# Editing a minibinder against AdhR

The target is the HTH-type transcriptional regulator AdhR, from Alphaproteobacteria.

Target sequence: MRIAEAAARCGLNIATIRYYETKGLIPNVGRGSDGQRRFSPENVDWLTLLYWLRETGMPMKVMQRFAALYAQGDATIADRKQILLTHSKLLAKRRHDLDRCEEILARKLEIYEGELR

Starting binder: HSEFSAEEVIRELRELREQLEKAKSSEEARKIFRRMQRVMNENPEFKENPEVRELVIQMIFIILIFLFTSPPHQ

Here is the predicted structure of the unmutated complex.
Amino acid sequence: MRIAEAAARCGLNIATIRYYETKGLIPNVGRGSDGQRRFSPENVDWLTLLYWLRETGMPMKVMQRFAALYAQGDATIADRKQILLTHSKLLAKRRHDLDRCEEILARKLEIYEGELR
Amino acid sequence: HSEFSAEEVIRELRELREQLEKAKSSEEARKIFRRMQRVMNENPEFKENPEVRELVIQMIFIILIFLFTSPPHQ
């Protein structure tokens, strides 16, 4: 499929897809007889995953390393798994820290509302 | 015709997550993942809903494990 259809299916804008391509994050993007990019269904799945990894705060360098390891095939499965496990632990810590911040904010708002002097 | 409420979208995503947790093949996992993509594309107004985001992120990690960190079978 062409880049406009791929963008619609991923829920990404075309500029984001082009940016990911320039960063080497999208393996095996084909070209049609017209020279235009052709995205496979697998490319679209991968683009969606890249978007959400970025949304969870995965650094671009880590995303580039994950993509490079994936392109090397099955020999790198353990390394890829470790990248995901490390990021998952970071997300759990960030969620915990955010919950504590929300708790502090909620207490401050209760004090302001209960300000009866 | 995206006339779903946030609660209907959340229910659908929970069902998809449950199916994904039970999936036994990468083909099955891809089908469930593509269904999730359709739900989100048809209901873009809920992309920022915290419960929707958490469900999607959980499914993304399950998919990444399935599709990009296949277990050895030798």

All structures and outcomes here come from computation, and none has been measured in an experiment.

## The N-terminus and helix 2

Round 1 makes the edit His1Ser at the binder's tip, where histidine has no lasting contact with the target. By the model, the variant is about as likely to bind as the starting design, which remains the running best. Serine stays out of the interface too, probably explaining the tie.

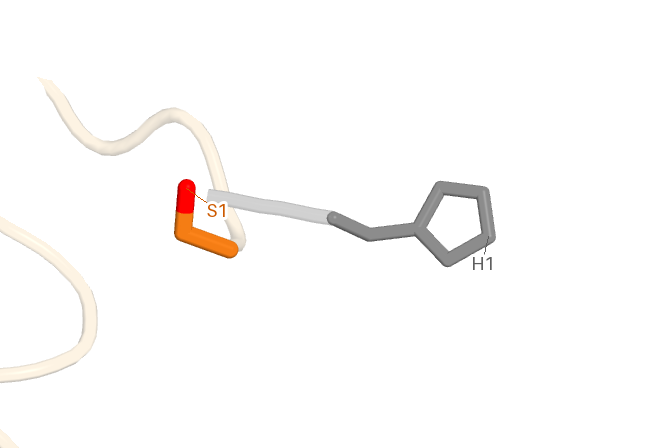
His1Ser, with the old binder overlaid on the new pose and the old side chain gray, the new one orange and no target residue (blue in other close-ups) near enough to draw. The close-ups each come from a single predicted structure, whose polar contacts are dashed; the text counts only contacts that most of the models share.

Round 2 tries Arg34Leu in helix 2, where arginine lies against the target's Asp45 and forms a salt bridge with it. The model finds this variant less likely to bind. It cannot be placed reliably, so its contacts are unknown, but leucine has no charge to offer the aspartate, a plausible cause.

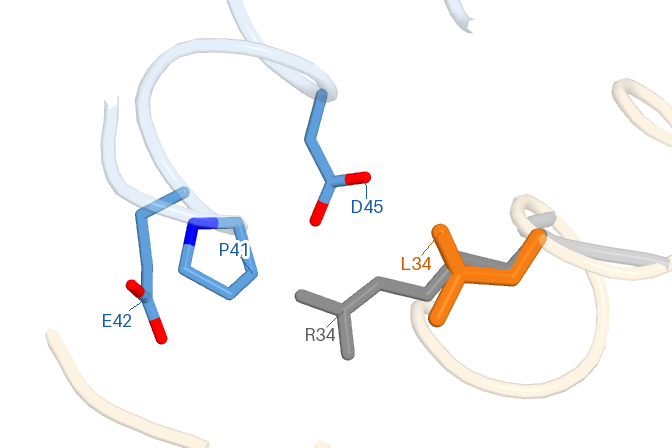
Arg34Leu, overlaid on the earlier pose, with the target's Pro41, Glu42 and Asp45.

## Helix 3 and the target's Trp52

In round 3, Val56Thr changes a side chain resting on the target's Trp52. Binding becomes less likely in the model, and the pose is uncertain. Threonine has nearly valine's shape but trades a methyl for a hydroxyl, which may sit poorly against the indole ring.

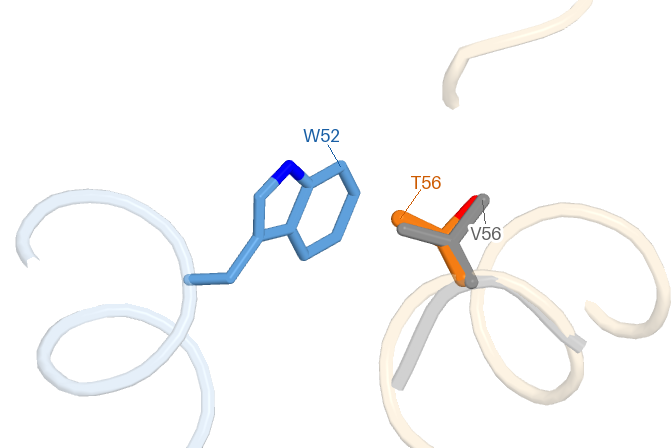
Val56Thr, overlaid on the earlier pose, with the target's Trp52.

Round 4 pairs Arg53Glu with Ser70Gly. Arg53 leans on the target's Trp52 and makes a salt bridge to its Glu55, while Ser70, in the loop after helix 3, just grazes its Ile77. The pair is predicted to be less likely to bind, with no dependable pose. Repulsion from Glu55 is a natural suspect, though glycine could also loosen the loop.

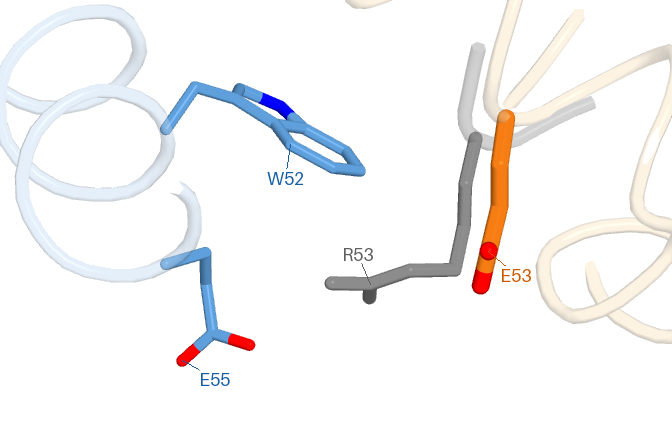
Arg53Glu with the target's Trp52 and Glu55.

Round 5 combines Lys47His, in the loop before helix 3, with Ile57Leu. The lysine touches the target's Tyr51, and the isoleucine its Trp52 and Thr56. By the model, this design is less likely to bind, and where it sits is unclear. Histidine's shorter reach or leucine's different branching could spoil the fit.

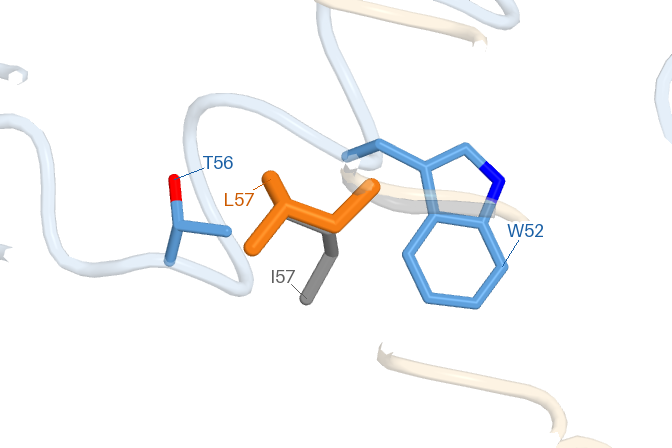
Ile57Leu with the target's Trp52 and Thr56.

## The hydrophobic end of helix 3

Round 6 makes Leu67Ile, at a residue with no consistent target contact. The predicted chance of binding falls, and no trustworthy pose emerges. Contacts do not explain this, though isoleucine's branch near the backbone tends to suit helices less well.

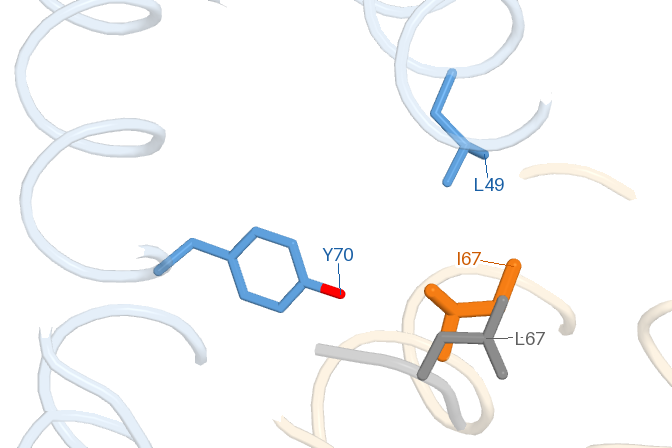
Leu67Ile with the target's Leu49 and Tyr70.

Next door, round 7 tries Phe68Val. The ring nestles among the target's Trp46, Leu49, Phe66 and Tyr70, and the residue makes a backbone hydrogen bond with its Arg80. The model rates the variant about as likely to bind, so the running best stands.

Valine keeps the hydrogen bond and lies against the target's Arg80 and Lys81, which the binder's Thr69 gives up. Meanwhile the binder's Leu67 takes over the contacts with Trp46, Leu49 and Tyr70, perhaps compensating for the missing ring.

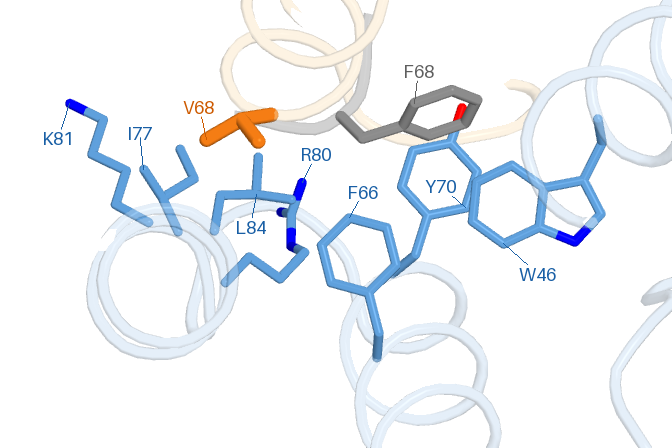
Phe68Val with the target's Trp46, Phe66, Tyr70, Ile77, Arg80, Lys81 and Leu84.

Round 8 brings in Arg34Trp and Phe61Trp. Arg34 pairs with the target's Asp45, and Phe61 contacts its His87 and Leu91. Together they leave the design less likely to bind, by the model, and without a reliable placement. Removing the charge at 34 echoes round 2, but a larger ring at 61 might also crowd the target.

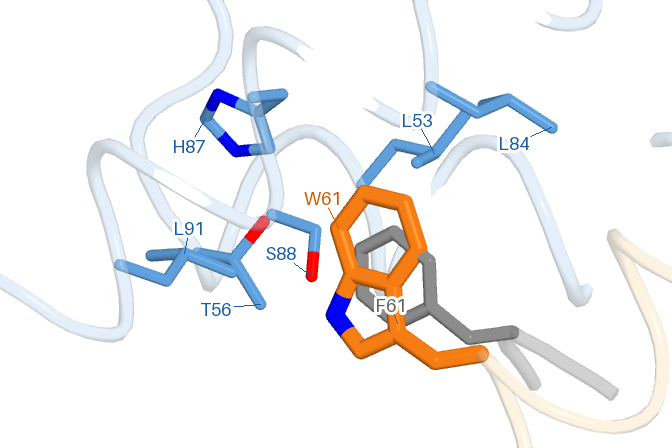
Phe61Trp with the target's Leu53, Thr56, Leu84, His87, Ser88 and Leu91.

## Position 37 and the aromatic pocket

Round 9 makes Gln37Arg and Thr69Ala. The glutamine, in helix 2, touches and hydrogen-bonds to the target's Thr48, and the threonine lies along its Arg80, Lys81 and Leu84. The model judges this design far more likely to bind, and it becomes the running best.

Arg37 still touches Thr48, but now forms a salt bridge with the target's Asp45 and a hydrogen bond to its Arg9 backbone. Ala69 keeps Arg80 and Lys81 while losing Leu84, and the binder's Glu48 comes near the target's like-charged Glu55. Arginine's reach and charge look like the source of the gain, although neither edit is tested alone.

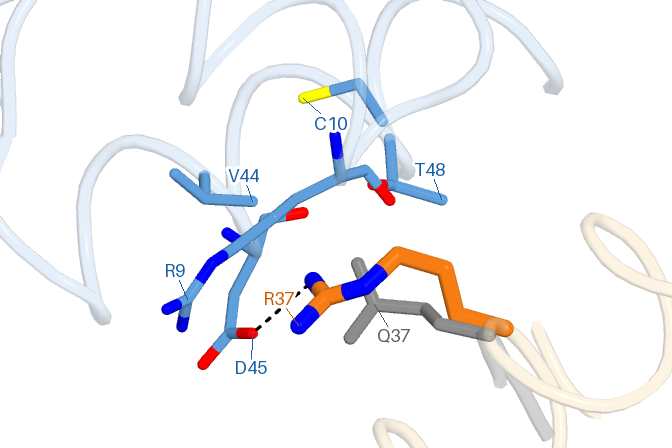
Gln37Arg with the target's Arg9, Cys10, Val44, Asp45 and Thr48.

Round 10 applies Arg37Asn, Ile63Asp and Phe68Tyr. Arg37 holds the contacts just described, Ile63 rests on the target's Leu49, and Phe68 occupies the aromatic pocket around its Trp46. This combination is far less likely to bind, according to the model, which cannot settle on a pose. Asparagine cannot make the salt bridge, and aspartate puts a charge beside a greasy leucine. Either could be costly, so the result says little about tyrosine.

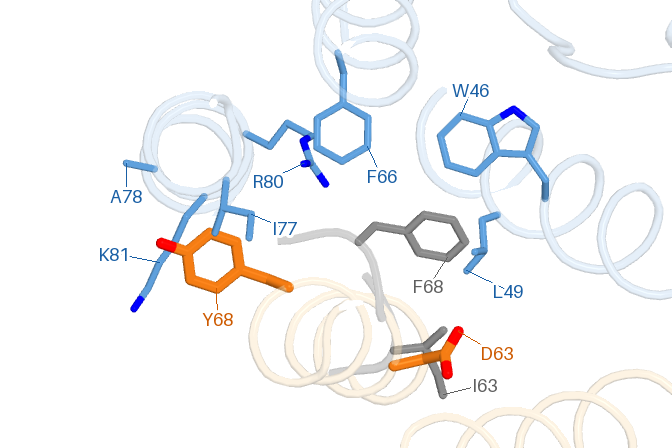
Phe68Tyr and Ile63Asp, overlaid on the earlier pose, with the target's Trp46, Leu49, Phe66, Ile77, Ala78, Arg80 and Lys81.

Round 11 tests Phe68Met alone, replacing the ring that meets the target's Trp46, Leu49, Phe66 and Tyr70. Modelled binding becomes much less likely. Methionine lies instead against the target's Arg80, Lys81 and Leu84, without the backbone hydrogen bond, and the binder's Ala69 loses its contacts. The binder's Leu64 gains the target's Phe66, but Leu67 does not step in as it did with valine, so the pocket probably goes underfilled.

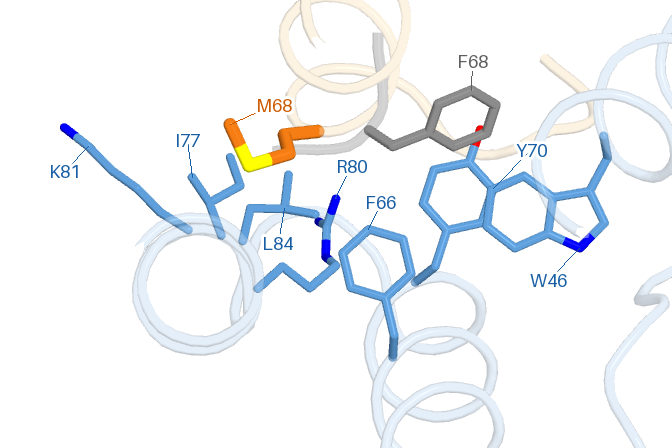
Phe68Met with the target's Trp46, Phe66, Tyr70, Ile77, Arg80, Lys81 and Leu84.

## The edge near the target's Cys10

In round 12, Asn41Phe replaces a helix 2 residue that hydrogen-bonds to the target's Arg9 backbone. The variant is less likely to bind, by the model. Phenylalanine only brushes the target's Ala8, and a new salt bridge from the binder's Glu54 to the target's Arg95 is evidently not enough. The bulky ring seems to give up a bond without finding a snug fit in return.

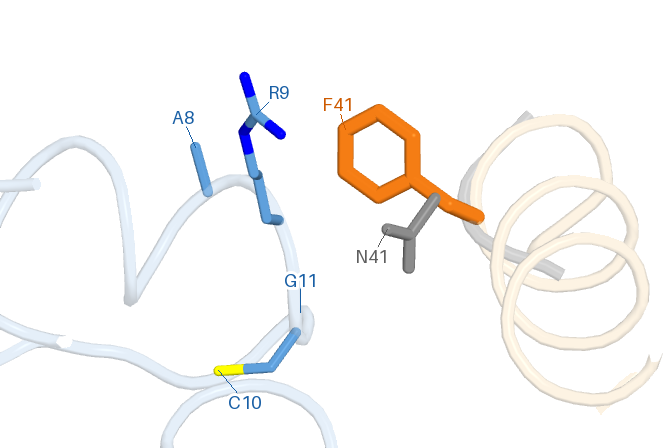
Asn41Phe with the target's Ala8, Arg9, Cys10 and Gly11.

Round 13 makes Asn41Val, Ile60Val and Phe66Lys. Asn41 bonds to the target's Arg9 backbone, Ile60 touches its Leu49 and Trp52, and the binder's own Phe66 has no stable target contact. The model considers the result more likely to bind, making it the running best.

Val41 settles against the target's Cys10, as does Arg37. Val60 keeps the same partners, and Lys66 stays off the interface. A compact nonpolar residue may suit Cys10, and lysine may suit an exposed position, but the credit cannot be divided.

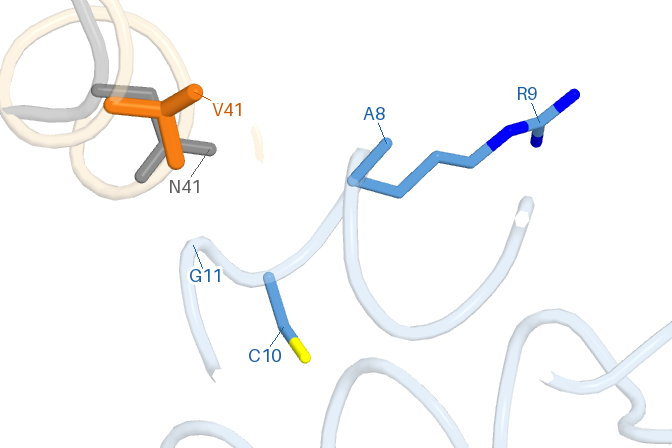
Asn41Val with the target's Ala8, Arg9, Cys10 and Gly11.

## Around the target's Trp46

Round 14 makes Phe68Tyr by itself, at the ring held among the target's Trp46, Leu49, Phe66 and Tyr70. The predicted likelihood of binding rises, and the edit joins the running best. Tyrosine keeps all those partners and the backbone bond with Arg80, so the contacts leave the gain unexplained. Its hydroxyl may suit a polar rim of the pocket. Round 10's drop now seems more attributable to its other edits.

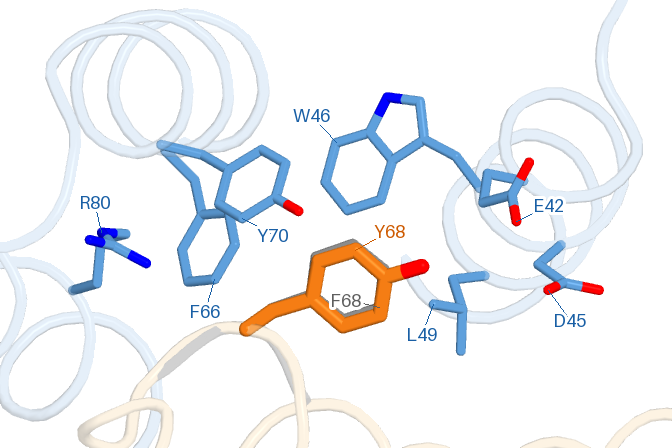
Phe68Tyr with the target's Glu42, Asp45, Trp46, Leu49, Phe66, Tyr70 and Arg80.

Round 15 couples Tyr68Phe with Ser70Ala. The tyrosine fills the pocket, and the serine skims the target's Ile77. By the model, the pair is less likely to bind. Both positions keep their contacts, while the binder's Phe61 loses the target's Leu53 and its Glu48 moves away from the target's Glu55. Undoing round 14 could account for the drop, leaving alanine's effect unclear.

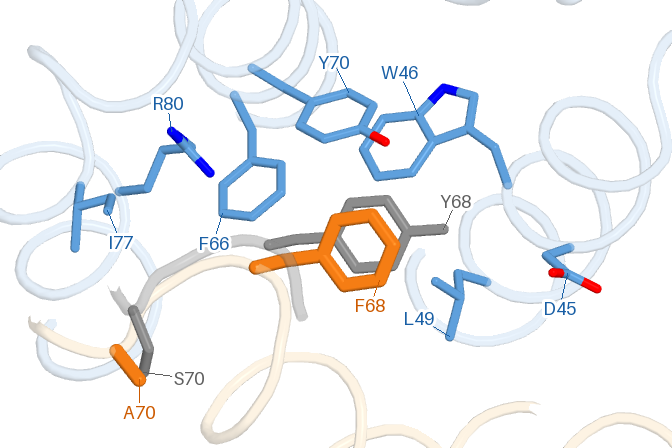
Tyr68Phe and Ser70Ala with the target's Asp45, Trp46, Leu49, Phe66, Tyr70, Ile77 and Arg80.

## Helix 2 and the following loop

Round 16 tries Arg37Tyr and Lys47Val. Arg37 bonds with the target's Asp45 and Arg9 backbone and touches its Cys10, Val44 and Thr48. Lys47 by now hydrogen-bonds to the target's Tyr51 and lies against that ring and Trp52. The model makes this variant far less likely to bind.

Tyr37 touches Cys10 and Thr48 and bonds to the Cys10 backbone, but the salt bridge is gone, and Val47 has no lasting contact. The binder's Arg34 also loses a salt bridge to the target's Glu42, and its Val41 and Arg53 slip off Cys10 and Trp52, respectively. Small gains elsewhere apparently cannot replace the long, positive side chains.

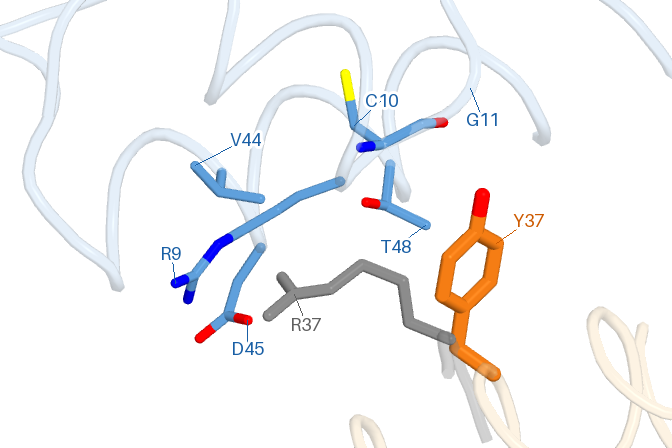
Arg37Tyr with the target's Arg9, Cys10, Gly11, Val44, Asp45 and Thr48.

## What AdhR wants from a binder

The best design is that of round 14, carrying Gln37Arg, Asn41Val, Ile60Val, Phe66Lys, Phe68Tyr and Thr69Ala. It is far more likely to bind than the start, by the model, and its interface is predicted with confidence.

Final binder: HSEFSAEEVIRELRELREQLEKAKSSEEARKIFRRMRRVMVENPEFKENPEVRELVIQMVFIILIKLYASPPHQ

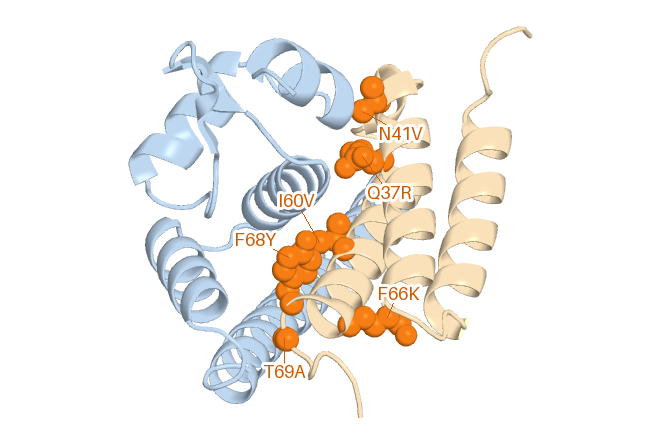
The whole final complex, with the target pale blue, the binder pale orange and side chains that differ from the start as orange spheres.

The predictions favor positive charge facing the target's acidic patches: the binder's Arg30, Arg34 and Arg37 around Asp45, and its Arg53 beside Glu55. They also favor lysine at 47 to reach the target's Tyr51 and, more tentatively, valine at 41 against its Cys10.

The rest of the modelled interface is largely nonpolar. The binder's Phe33, Val56, Ile57, Val60, Phe61, Ile63 and Leu64 cover the surface running from the target's Leu49 and Trp52 to its Leu91. Position 68 does best with tyrosine in the pocket formed by the target's Trp46, Leu49, Phe66 and Tyr70.

The predictions argue against leucine at 34, phenylalanine at 41, threonine at 56, isoleucine at 67 and methionine at 68. On the weaker evidence of combined edits, they also disfavor removing the positive charge at 37, 47 or 53, or placing an acid against the target's Leu49.